Substitutions in an antibody Fv directed at phosphoribosylglycinamide formyltransferase 1

A lone phenylalanine, set in a loop with a proline close by on either side, marks the site on phosphoribosylglycinamide formyltransferase 1 considered here. The site also takes in a charged, polar helix and the run of small residues that follows it. All structures, and all judgments of whether binding rises, falls or holds steady, come from computation rather than measurement.

Target sequence: MRILSPEFIKKFKNRILNIHPSILPAFPGLDAQRQAIESGASHSGCTVHFVDEGVDTGPILVQETVKIKNDDTEETLSKRILAKEHKAYPEAVRLIAEKKISVVGRKVKILS

Starting Fv: VH: EVQLVQSGAEVKKPGASVKVSCKASGYTSSSYLMYWVRQAPGQGLEWIGEIYSYNGKTNFNEKFKSRATLTVDTSTSTAYLELSSLRSEDTAVYYCARSSRNRYWGQGTLVTVSS VL: DIQMTQSPSSLSASVGDRVTITCKASQNIYRFLAWFQQKPGKAPKGLIRSADILESGVPSRFSGSGSGTDFTLTISSLQPEDFATYYCQQSLSIPKTFGQGTKVEIK

Co-folded model of the target and the binder:
Amino acid sequence: MRILSPEFIKKFKNRILNIHPSILPAFPGLDAQRQAIESGASHSGCTVHFVDEGVDTGPILVQETVKIKNDDTEETLSKRILAKEHKAYPEAVRLIAEKKISVVGRKVKILS
Amino acid sequence: EVQLVQSGAEVKKPGASVKVSCKASGYTSSSYLMYWVRQAPGQGLEWIGEIYSYNGKTNFNEKFKSRATLTVDTSTSTAYLELSSLRSEDTAVYYCARSSRNRYWGQGTLVTVSS
Amino acid sequence: DIQMTQSPSSLSASVGDRVTITCKASQNIYRFLAWFQQKPGKAPKGLIRSADILESGVPSRFSGSGSGTDFTLTISSLQPEDFATYYCQQSLSIPKTFGQGTKVEIK
Repeated sequence: MRILSPEFIKKFKNRILNIHPSILPAFPGLDAQRQAIESGASHSGCTVHFVDEGVDTGPILVQETVKIKNDDTEETLSKRILAKEHKAYPEAVRLIAEKKISVVGRKVKILS
Repeated sequence: EVQLVQSGAEVKKPGASVKVSCKASGYTSSSYLMYWVRQAPGQGLEWIGEIYSYNGKTNFNEKFKSRATLTVDTSTSTAYLELSSLRSEDTAVYYCARSSRNRYWGQGTLVTVSS
Repeated sequence: DIQMTQSPSSLSASVGDRVTITCKASQNIYRFLAWFQQKPGKAPKGLIRSADILESGVPSRFSGSGSGTDFTLTISSLQPEDFATYYCQQSLSIPKTFGQGTKVEIK
């Protein structure tokens, strides 16, 4: 995995998307599924957000929730989250393409 | 059944440091999230920070980040909170708590900071 | 920081009463909400996790409900051992803030 430079991120502000396998701001960074399981949470999910200079801190566009089952492992939770990612990411792209996104500070407004 | 047993009460002078231990006993899983909370006399609960046992990753309330250190020793099933540069307003009961499907709390450790 | 506001701050009730306590988050916390009971001189005790999941060993007269920003703890028939202070806590965002507490007293 390559790390984007601060200079590159500034040049393309609010133009780079990332999808993270948690309900941000919960469980940021690496091992999101393990964090969720070890915290005893009953839910996690996925988040589509713009990339900024921080780790998983950019403005959020779309989030989808997923239940954590009592017998989940990182692998089984990851597969369940992945199914929701396949819905969340195209939705975020669609909103951008339809010009229904306005970024104000660190928040995203969905326009009508 | 999990029990969390904390170290005893401490009296400290301003500027000193304190290190509170929290030892798990009984049957427990090998990895967990441990967090620390304090309660000043007559006040509510204040979250200090947390540590994941599997990799030592920590998250802090920004208020404490410059003065607090969280560690775990998995070989002894003991977690530690160290708070430096103590002030009188740090006088409180300090609790450890284990985040899992059931929440387990230590009995609390009174830390008194006075000149 | 996500602020957690409990209502009421205190209440008086009799044994057998139905008691409700509310907790409001300053932004959506989904179901990342727990309830705790604390008696004077004692550590807090977990009651509810994830808004509505009863912790092991907690009597069934306790229940939780809600999602998003508005949450409720209910005690269906208050017992003598239930006179305590109750706290909600959000766990979505750091710092994982508590509500200010609700003291339940004997009427």

Numbering is sequential along each chain. Antibody residues are labelled VH or VL, and unlabelled residues belong to the target. Each variant is made from and compared with the incumbent, the best design so far, which is initially the starting Fv.

The first variant combines VH Y54D in CDR-H2 with VH R101Q in CDR-H3, and predicted binding is greatly reduced. The original tyrosine lies against D31, R34 and E38 and hydrogen-bonds to D31, while the arginine bonds to the N70 backbone. The variant cannot be placed reliably on the target, although an aspartate near acidic D31 and E38 is a plausible liability.

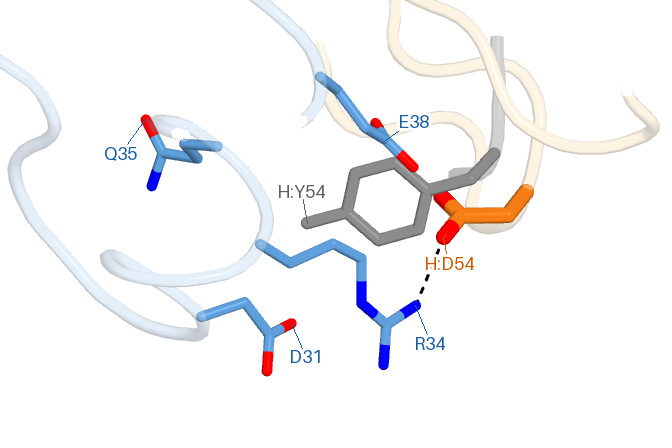
VH Y54D is shown with D31, R34, Q35 and E38, with the old side chain gray, the new one orange and target residues blue. Throughout, dashed lines are the polar contacts of just the one model drawn; the discussion ignores those that don't recur across predictions.

With VH L33Q in CDR-H1 and VH R101T, predicted binding is sharply reduced. Glutamine keeps the leucine's contact with S39 and also reaches E38, whereas threonine lets go of N70. Either the added polarity against the helix or the shorter CDR-H3 side chain could be responsible.

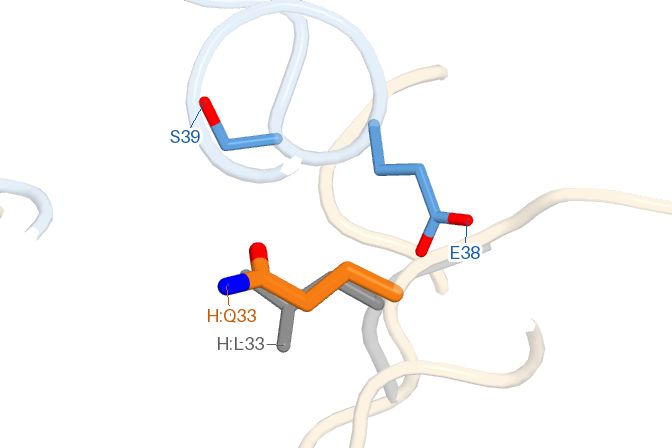
VH L33Q is shown beside E38 and S39.

Pairing VH L33P with VL Y30P in CDR-L1 greatly reduces predicted binding. The prolines replace the leucine on S39 and a tyrosine that covers I23 and T65 and hydrogen-bonds to Q63. No dependable model of the complex emerges. Proline restricts the backbone and lacks an amide hydrogen, so it may distort either loop.

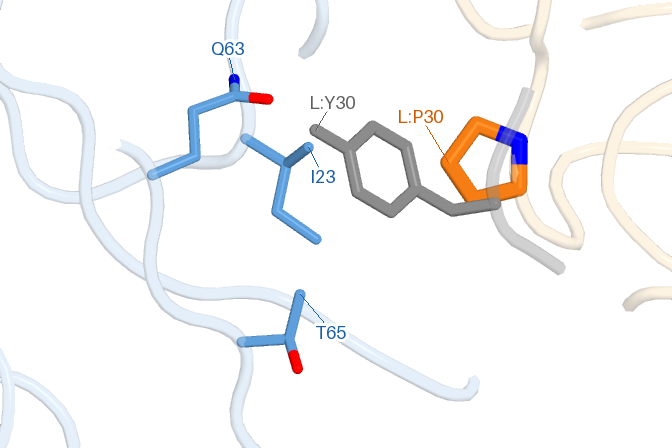
VL Y30P is shown with I23, Q63 and T65.

For VH R101Y with VL L92A in CDR-L3, predicted binding is again much reduced. The variant gives up the arginine at N70 and trims a leucine that rests on P25 and shares a backbone hydrogen bond with A26. Its position on the target is too uncertain to show what the new residues do.

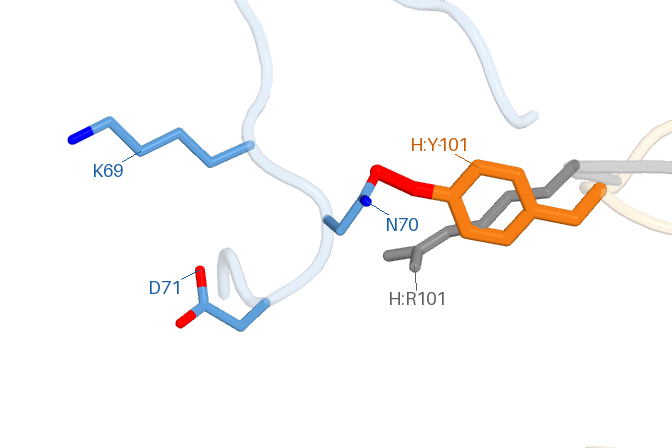
VH R101Y is shown near K69, N70 and D71.

VH K57T in CDR-H2 and VH S99T in CDR-H3 leave predicted binding essentially unchanged. The lysine's hydrogen bond to the P28 backbone disappears, suggesting that it is dispensable, while VH T99 retains a hydroxyl and the serine's bond to the S39 backbone. The starting Fv remains the incumbent.

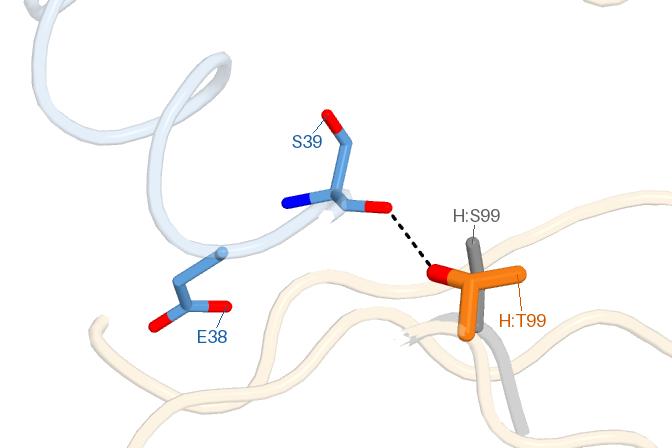
VH S99T is shown with E38 and S39.

With VL R31T in CDR-L1 and VL S50G in CDR-L2, predicted binding is improved. The long arginine only grazes H43, whereas the compact threonine hydrogen-bonds to it. Glycine gives up the serine's hydrogen bonds to S42. Smaller residues may fit this target loop more closely, but neither substitution can be credited alone. Both are carried forward.

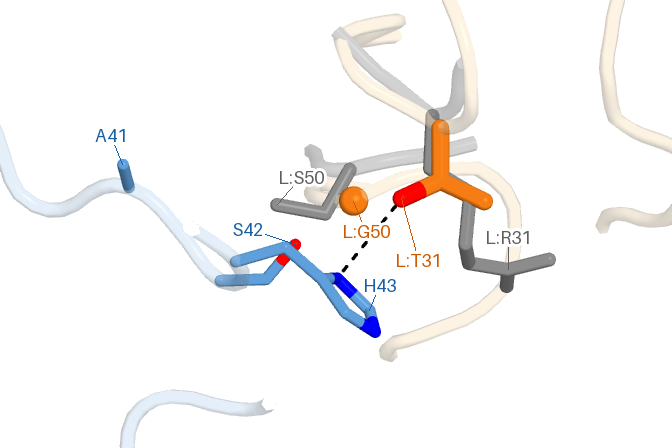
VL R31T and VL S50G are shown with A41, S42 and H43.

Adding VH L33F and, in CDR-H2, VH Y52W improves predicted binding. Phenylalanine extends the leucine's contact from S39 to Q35 and E38. Tryptophan keeps the tyrosine's contacts with Q35 and E38, hydrogen-bonds to E38 and spreads onto R34 and D31, while VH Y54 releases D31. The larger rings probably cover more of the helix, and indole offers an NH suited to a carboxylate. This variant becomes the incumbent.

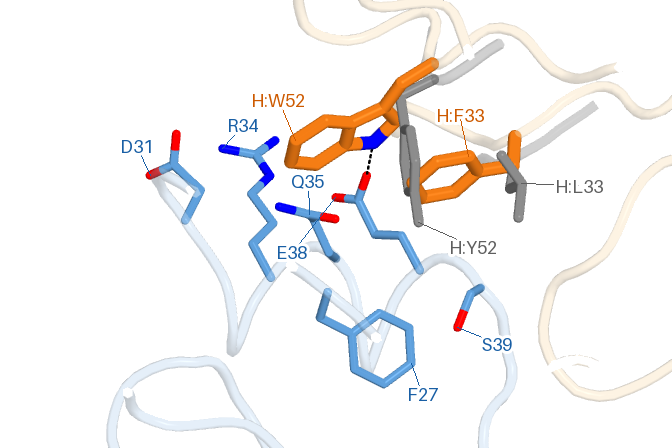
VH L33F and VH Y52W are shown with F27, D31, R34, Q35, E38 and S39.

Predicted binding is about unchanged by the reversion VH F33L together with VH S100N in CDR-H3. Leucine makes no lasting contact, and asparagine, like the serine before it, merely brushes the target. VH W52 loses D31, R34 and its bond to E38, but VH Y54 gains hydrogen bonds to D31 and Q35, which may compensate. Neither substitution is kept.

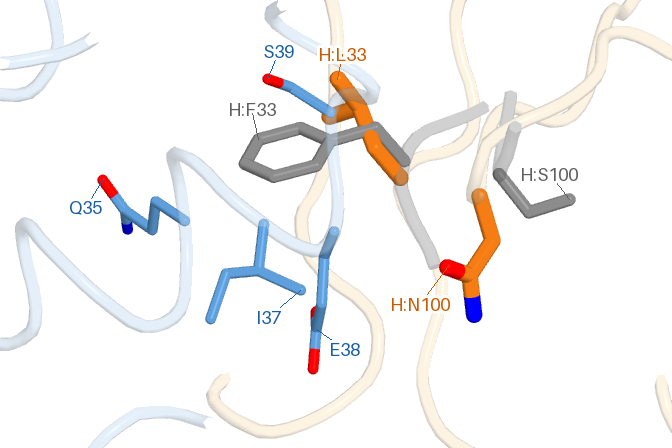
VH F33L and VH S100N are shown with Q35, I37, E38 and S39.

The combination of VH Y54E and, in CDR-L1, VL F32L strongly reduces predicted binding. Glutamate forms a salt bridge with R34, but VH S31 loses its hydrogen bonds to R34 and E38. Leucine meanwhile abandons the hydrophobic patch of I23, A26 and F27 that the phenylalanine covers. The new charge pair apparently cannot offset these losses.

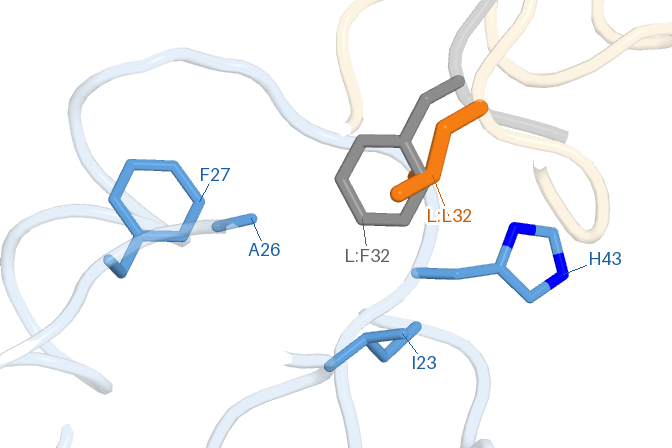
VL F32L is shown with I23, A26, F27 and H43.

When VH F33L is paired with VH Y54H, predicted binding is reduced. Histidine stays against R34, but leucine scarcely reaches S39, and VH W52 again loses D31, R34 and its bond to E38. The compensating bonds that VH Y54 makes in the earlier reversion are absent, which may explain the different result.

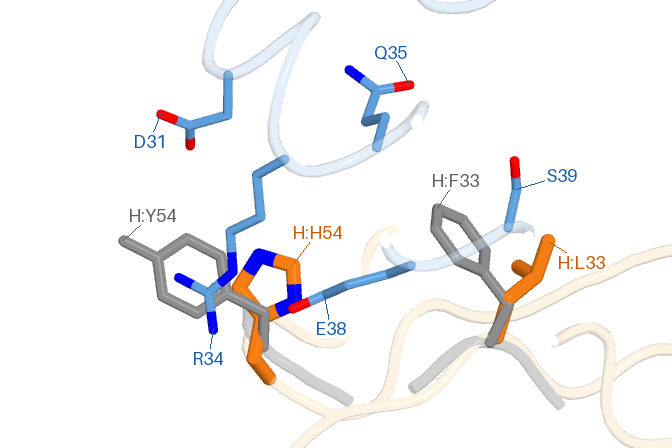
VH F33L and VH Y54H are shown with D31, R34, Q35, E38 and S39.

The variant carrying VH S100G and VL Y30F has improved predicted binding. Glycine forms a backbone-to-backbone hydrogen bond with S39 as VH S99 and VH F33 release that residue, and the VL G50 backbone gains a bond to S42. Phenylalanine stays on I23 and T65 without the tyrosine's bond to Q63. Glycine's flexibility may let the main chain approach the helix end, although its effect is not isolated. Both substitutions enter the incumbent.

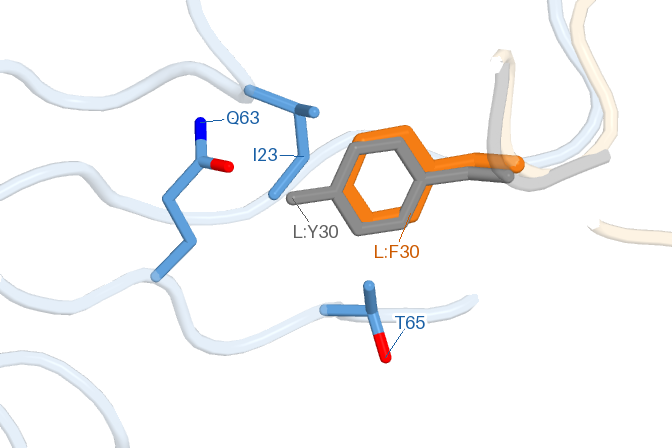
VL Y30F is shown with I23, Q63 and T65.

VL I53V in CDR-L2 with VL L92D gives greatly reduced predicted binding. The shorter valine nearly loses S42. Aspartate still touches P25, but the backbone bond to A26 is gone, as is that between VH G100 and S39. A carboxylate is probably a poor match for the nonpolar P25 and A26.

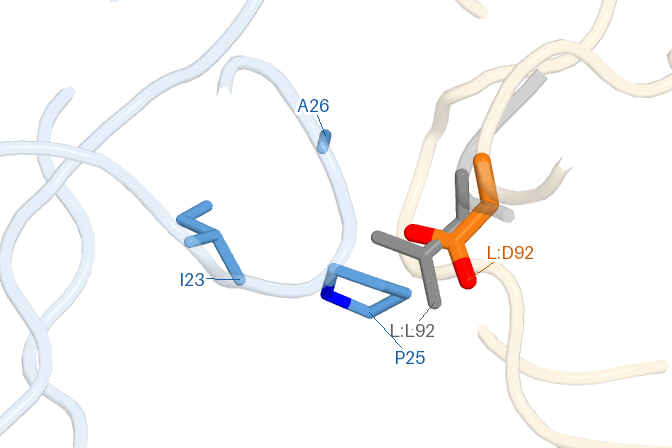
VL L92D is shown beside I23, P25 and A26.

After VH G100N and VL F32W, predicted binding is severely reduced. Asparagine loses the glycine's bond to S39, and tryptophan keeps A26 and F27 but trades I23 for H43. The hydrogen bonds from VL T31 and VL G50 to S42, and from VL R49 to G40, also vanish. Added bulk may push the Fv off this loop, a cost that new VH bonds to R34 and Q35 do not appear to repay.

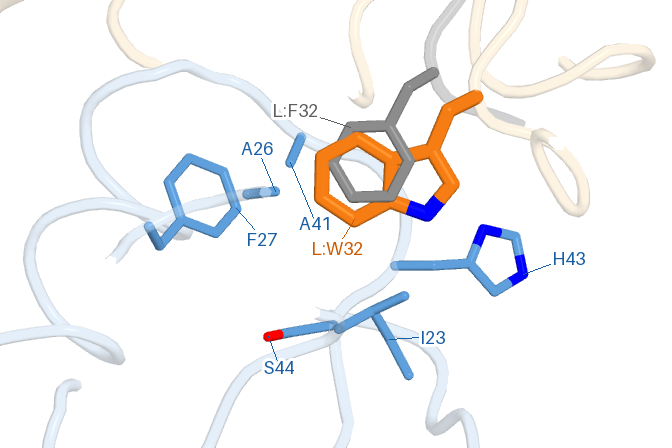
VL F32W is shown with I23, A26, F27, A41 and H43.

With VL F32Y and VL I53L, predicted binding is effectively unchanged. Tyrosine preserves the packing against I23, A26 and F27 and adds a hydrogen bond to the H43 backbone, while leucine rests on S42 as isoleucine does. The new bond may only balance the cost of taking a hydroxyl out of water. The incumbent stands.

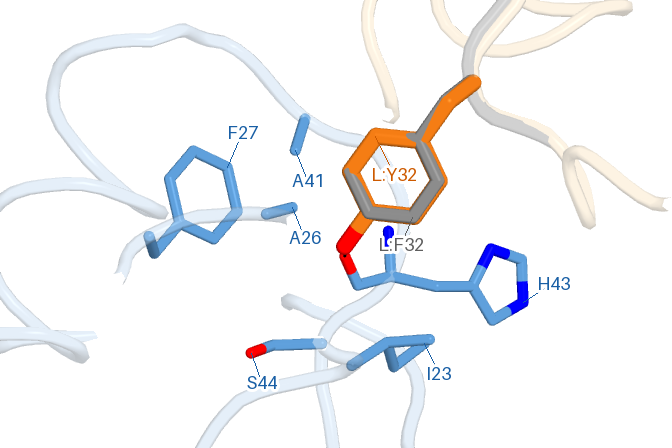
VL F32Y is shown with I23, A26, F27, A41 and H43.

Combining VH R101Y with VL F30W leaves predicted binding roughly unchanged. Tyrosine does not hold N70, while tryptophan covers Q63 as well as I23 and T65. Either the N70 contact matters little here or the broader ring makes up for it. The pair is not retained.

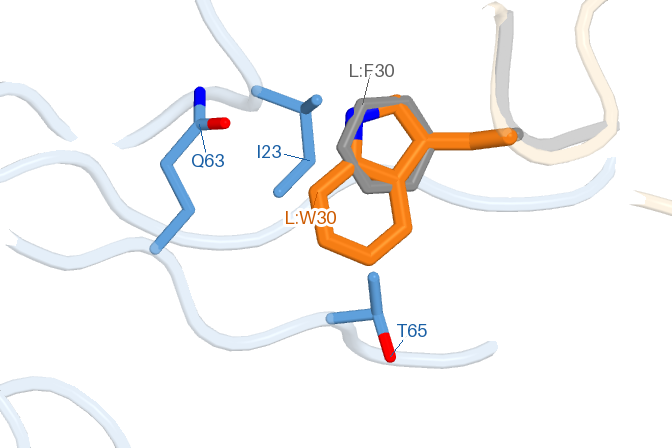
VL F30W is shown with I23, Q63 and T65.

VH F33H and the framework substitution VL R49H together reduce predicted binding. VL H49 preserves the bond to the G40 backbone, but VH H33 loses Q35 and E38, and VH W52 gives up D31, R34 and its bond to E38. Poorer coverage of the helix is the likely cause, even though VH Y54 regains D31 and VH R103 bonds to the S39 backbone.

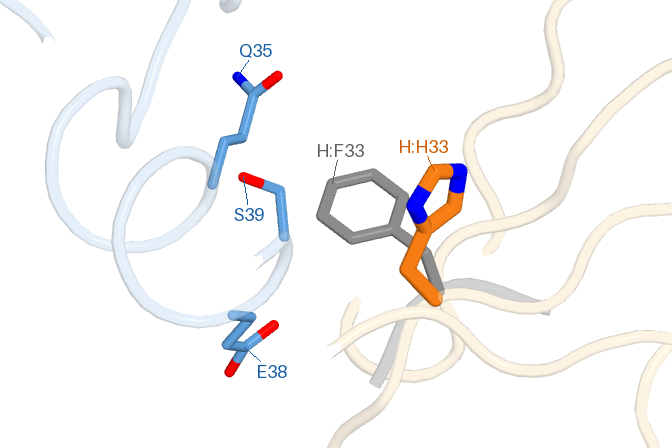
VH F33H is shown with Q35, E38 and S39.

For VH Y54H with VL S93A in CDR-L3, predicted binding is practically unchanged. Histidine keeps the tyrosine's contact with R34 and adds a hydrogen bond to it, while alanine, like serine, only skims P25. The smaller ring thus seems tolerated when VH F33 is present. The incumbent is kept.

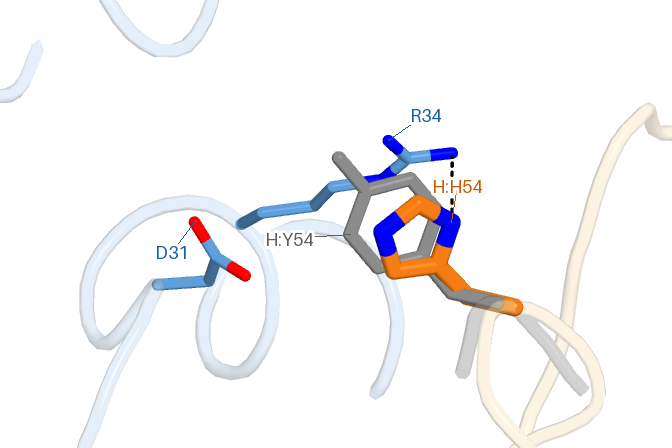
VH Y54H is shown beside D31 and R34.

Introducing VH G100D and VL G50K greatly reduces predicted binding. In the incumbent these glycines bond through their backbones to S39 and S42, respectively. The variant yields no trustworthy arrangement of the complex, so crowding by the charged side chains is only a possible explanation.

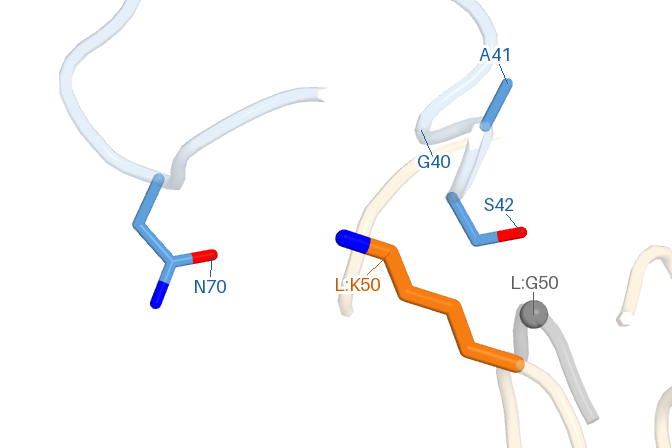
VL G50K is shown with G40, A41, S42 and N70.

The best design overall carries VH L33F, VH Y52W, VH S100G, VL Y30F, VL R31T and VL S50G. Its predicted binding is greatly improved over that of the starting Fv, and its interface is modelled with confidence.

Final Fv: VH: EVQLVQSGAEVKKPGASVKVSCKASGYTSSSYFMYWVRQAPGQGLEWIGEIWSYNGKTNFNEKFKSRATLTVDTSTSTAYLELSSLRSEDTAVYYCARSGRNRYWGQGTLVTVSS VL: DIQMTQSPSSLSASVGDRVTITCKASQNIFTFLAWFQQKPGKAPKGLIRGADILESGVPSRFSGSGSGTDFTLTISSLQPEDFATYYCQQSLSIPKTFGQGTKVEIK

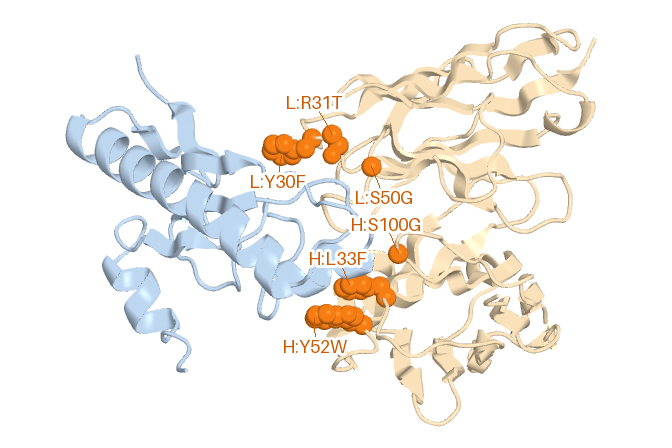
The whole final complex is shown with the target pale blue, the Fv pale orange and the side chains that differ from the start as orange spheres.

Because the substitutions come in pairs, preferences at single positions are inferences. Along the helix, the predictions favor aromatic coverage: phenylalanine at VH 33 against Q35 and E38, tryptophan at VH 52 reaching from D31 to E38, and tyrosine or histidine at VH 54 against R34, with VH S31 supplying hydrogen bonds. On the nonpolar surface around I23, P25, A26 and F27, they favor an aromatic ring at VL 30, phenylalanine or tyrosine at VL 32 and leucine at VL 92. From S39 to H43, they favor small residues and hydrogen bonding, with glycine at VH 100 and VL 50 and threonine at VL 31, supported by VL R49 at G40 and isoleucine or leucine at VL 53. VH K57 appears replaceable, and the value of VH R101 is unresolved.

The predictions disfavor variants with acidic residues at VH 54 or VL 92, glutamine or histidine at VH 33, leucine or tryptophan at VL 32, prolines at VH 33 and VL 30, or bulkier polar and charged residues in place of the interface glycines. An added hydrogen bond or salt bridge is not by itself a sign of better predicted binding, particularly when it comes at the expense of ring packing or backbone contacts nearby.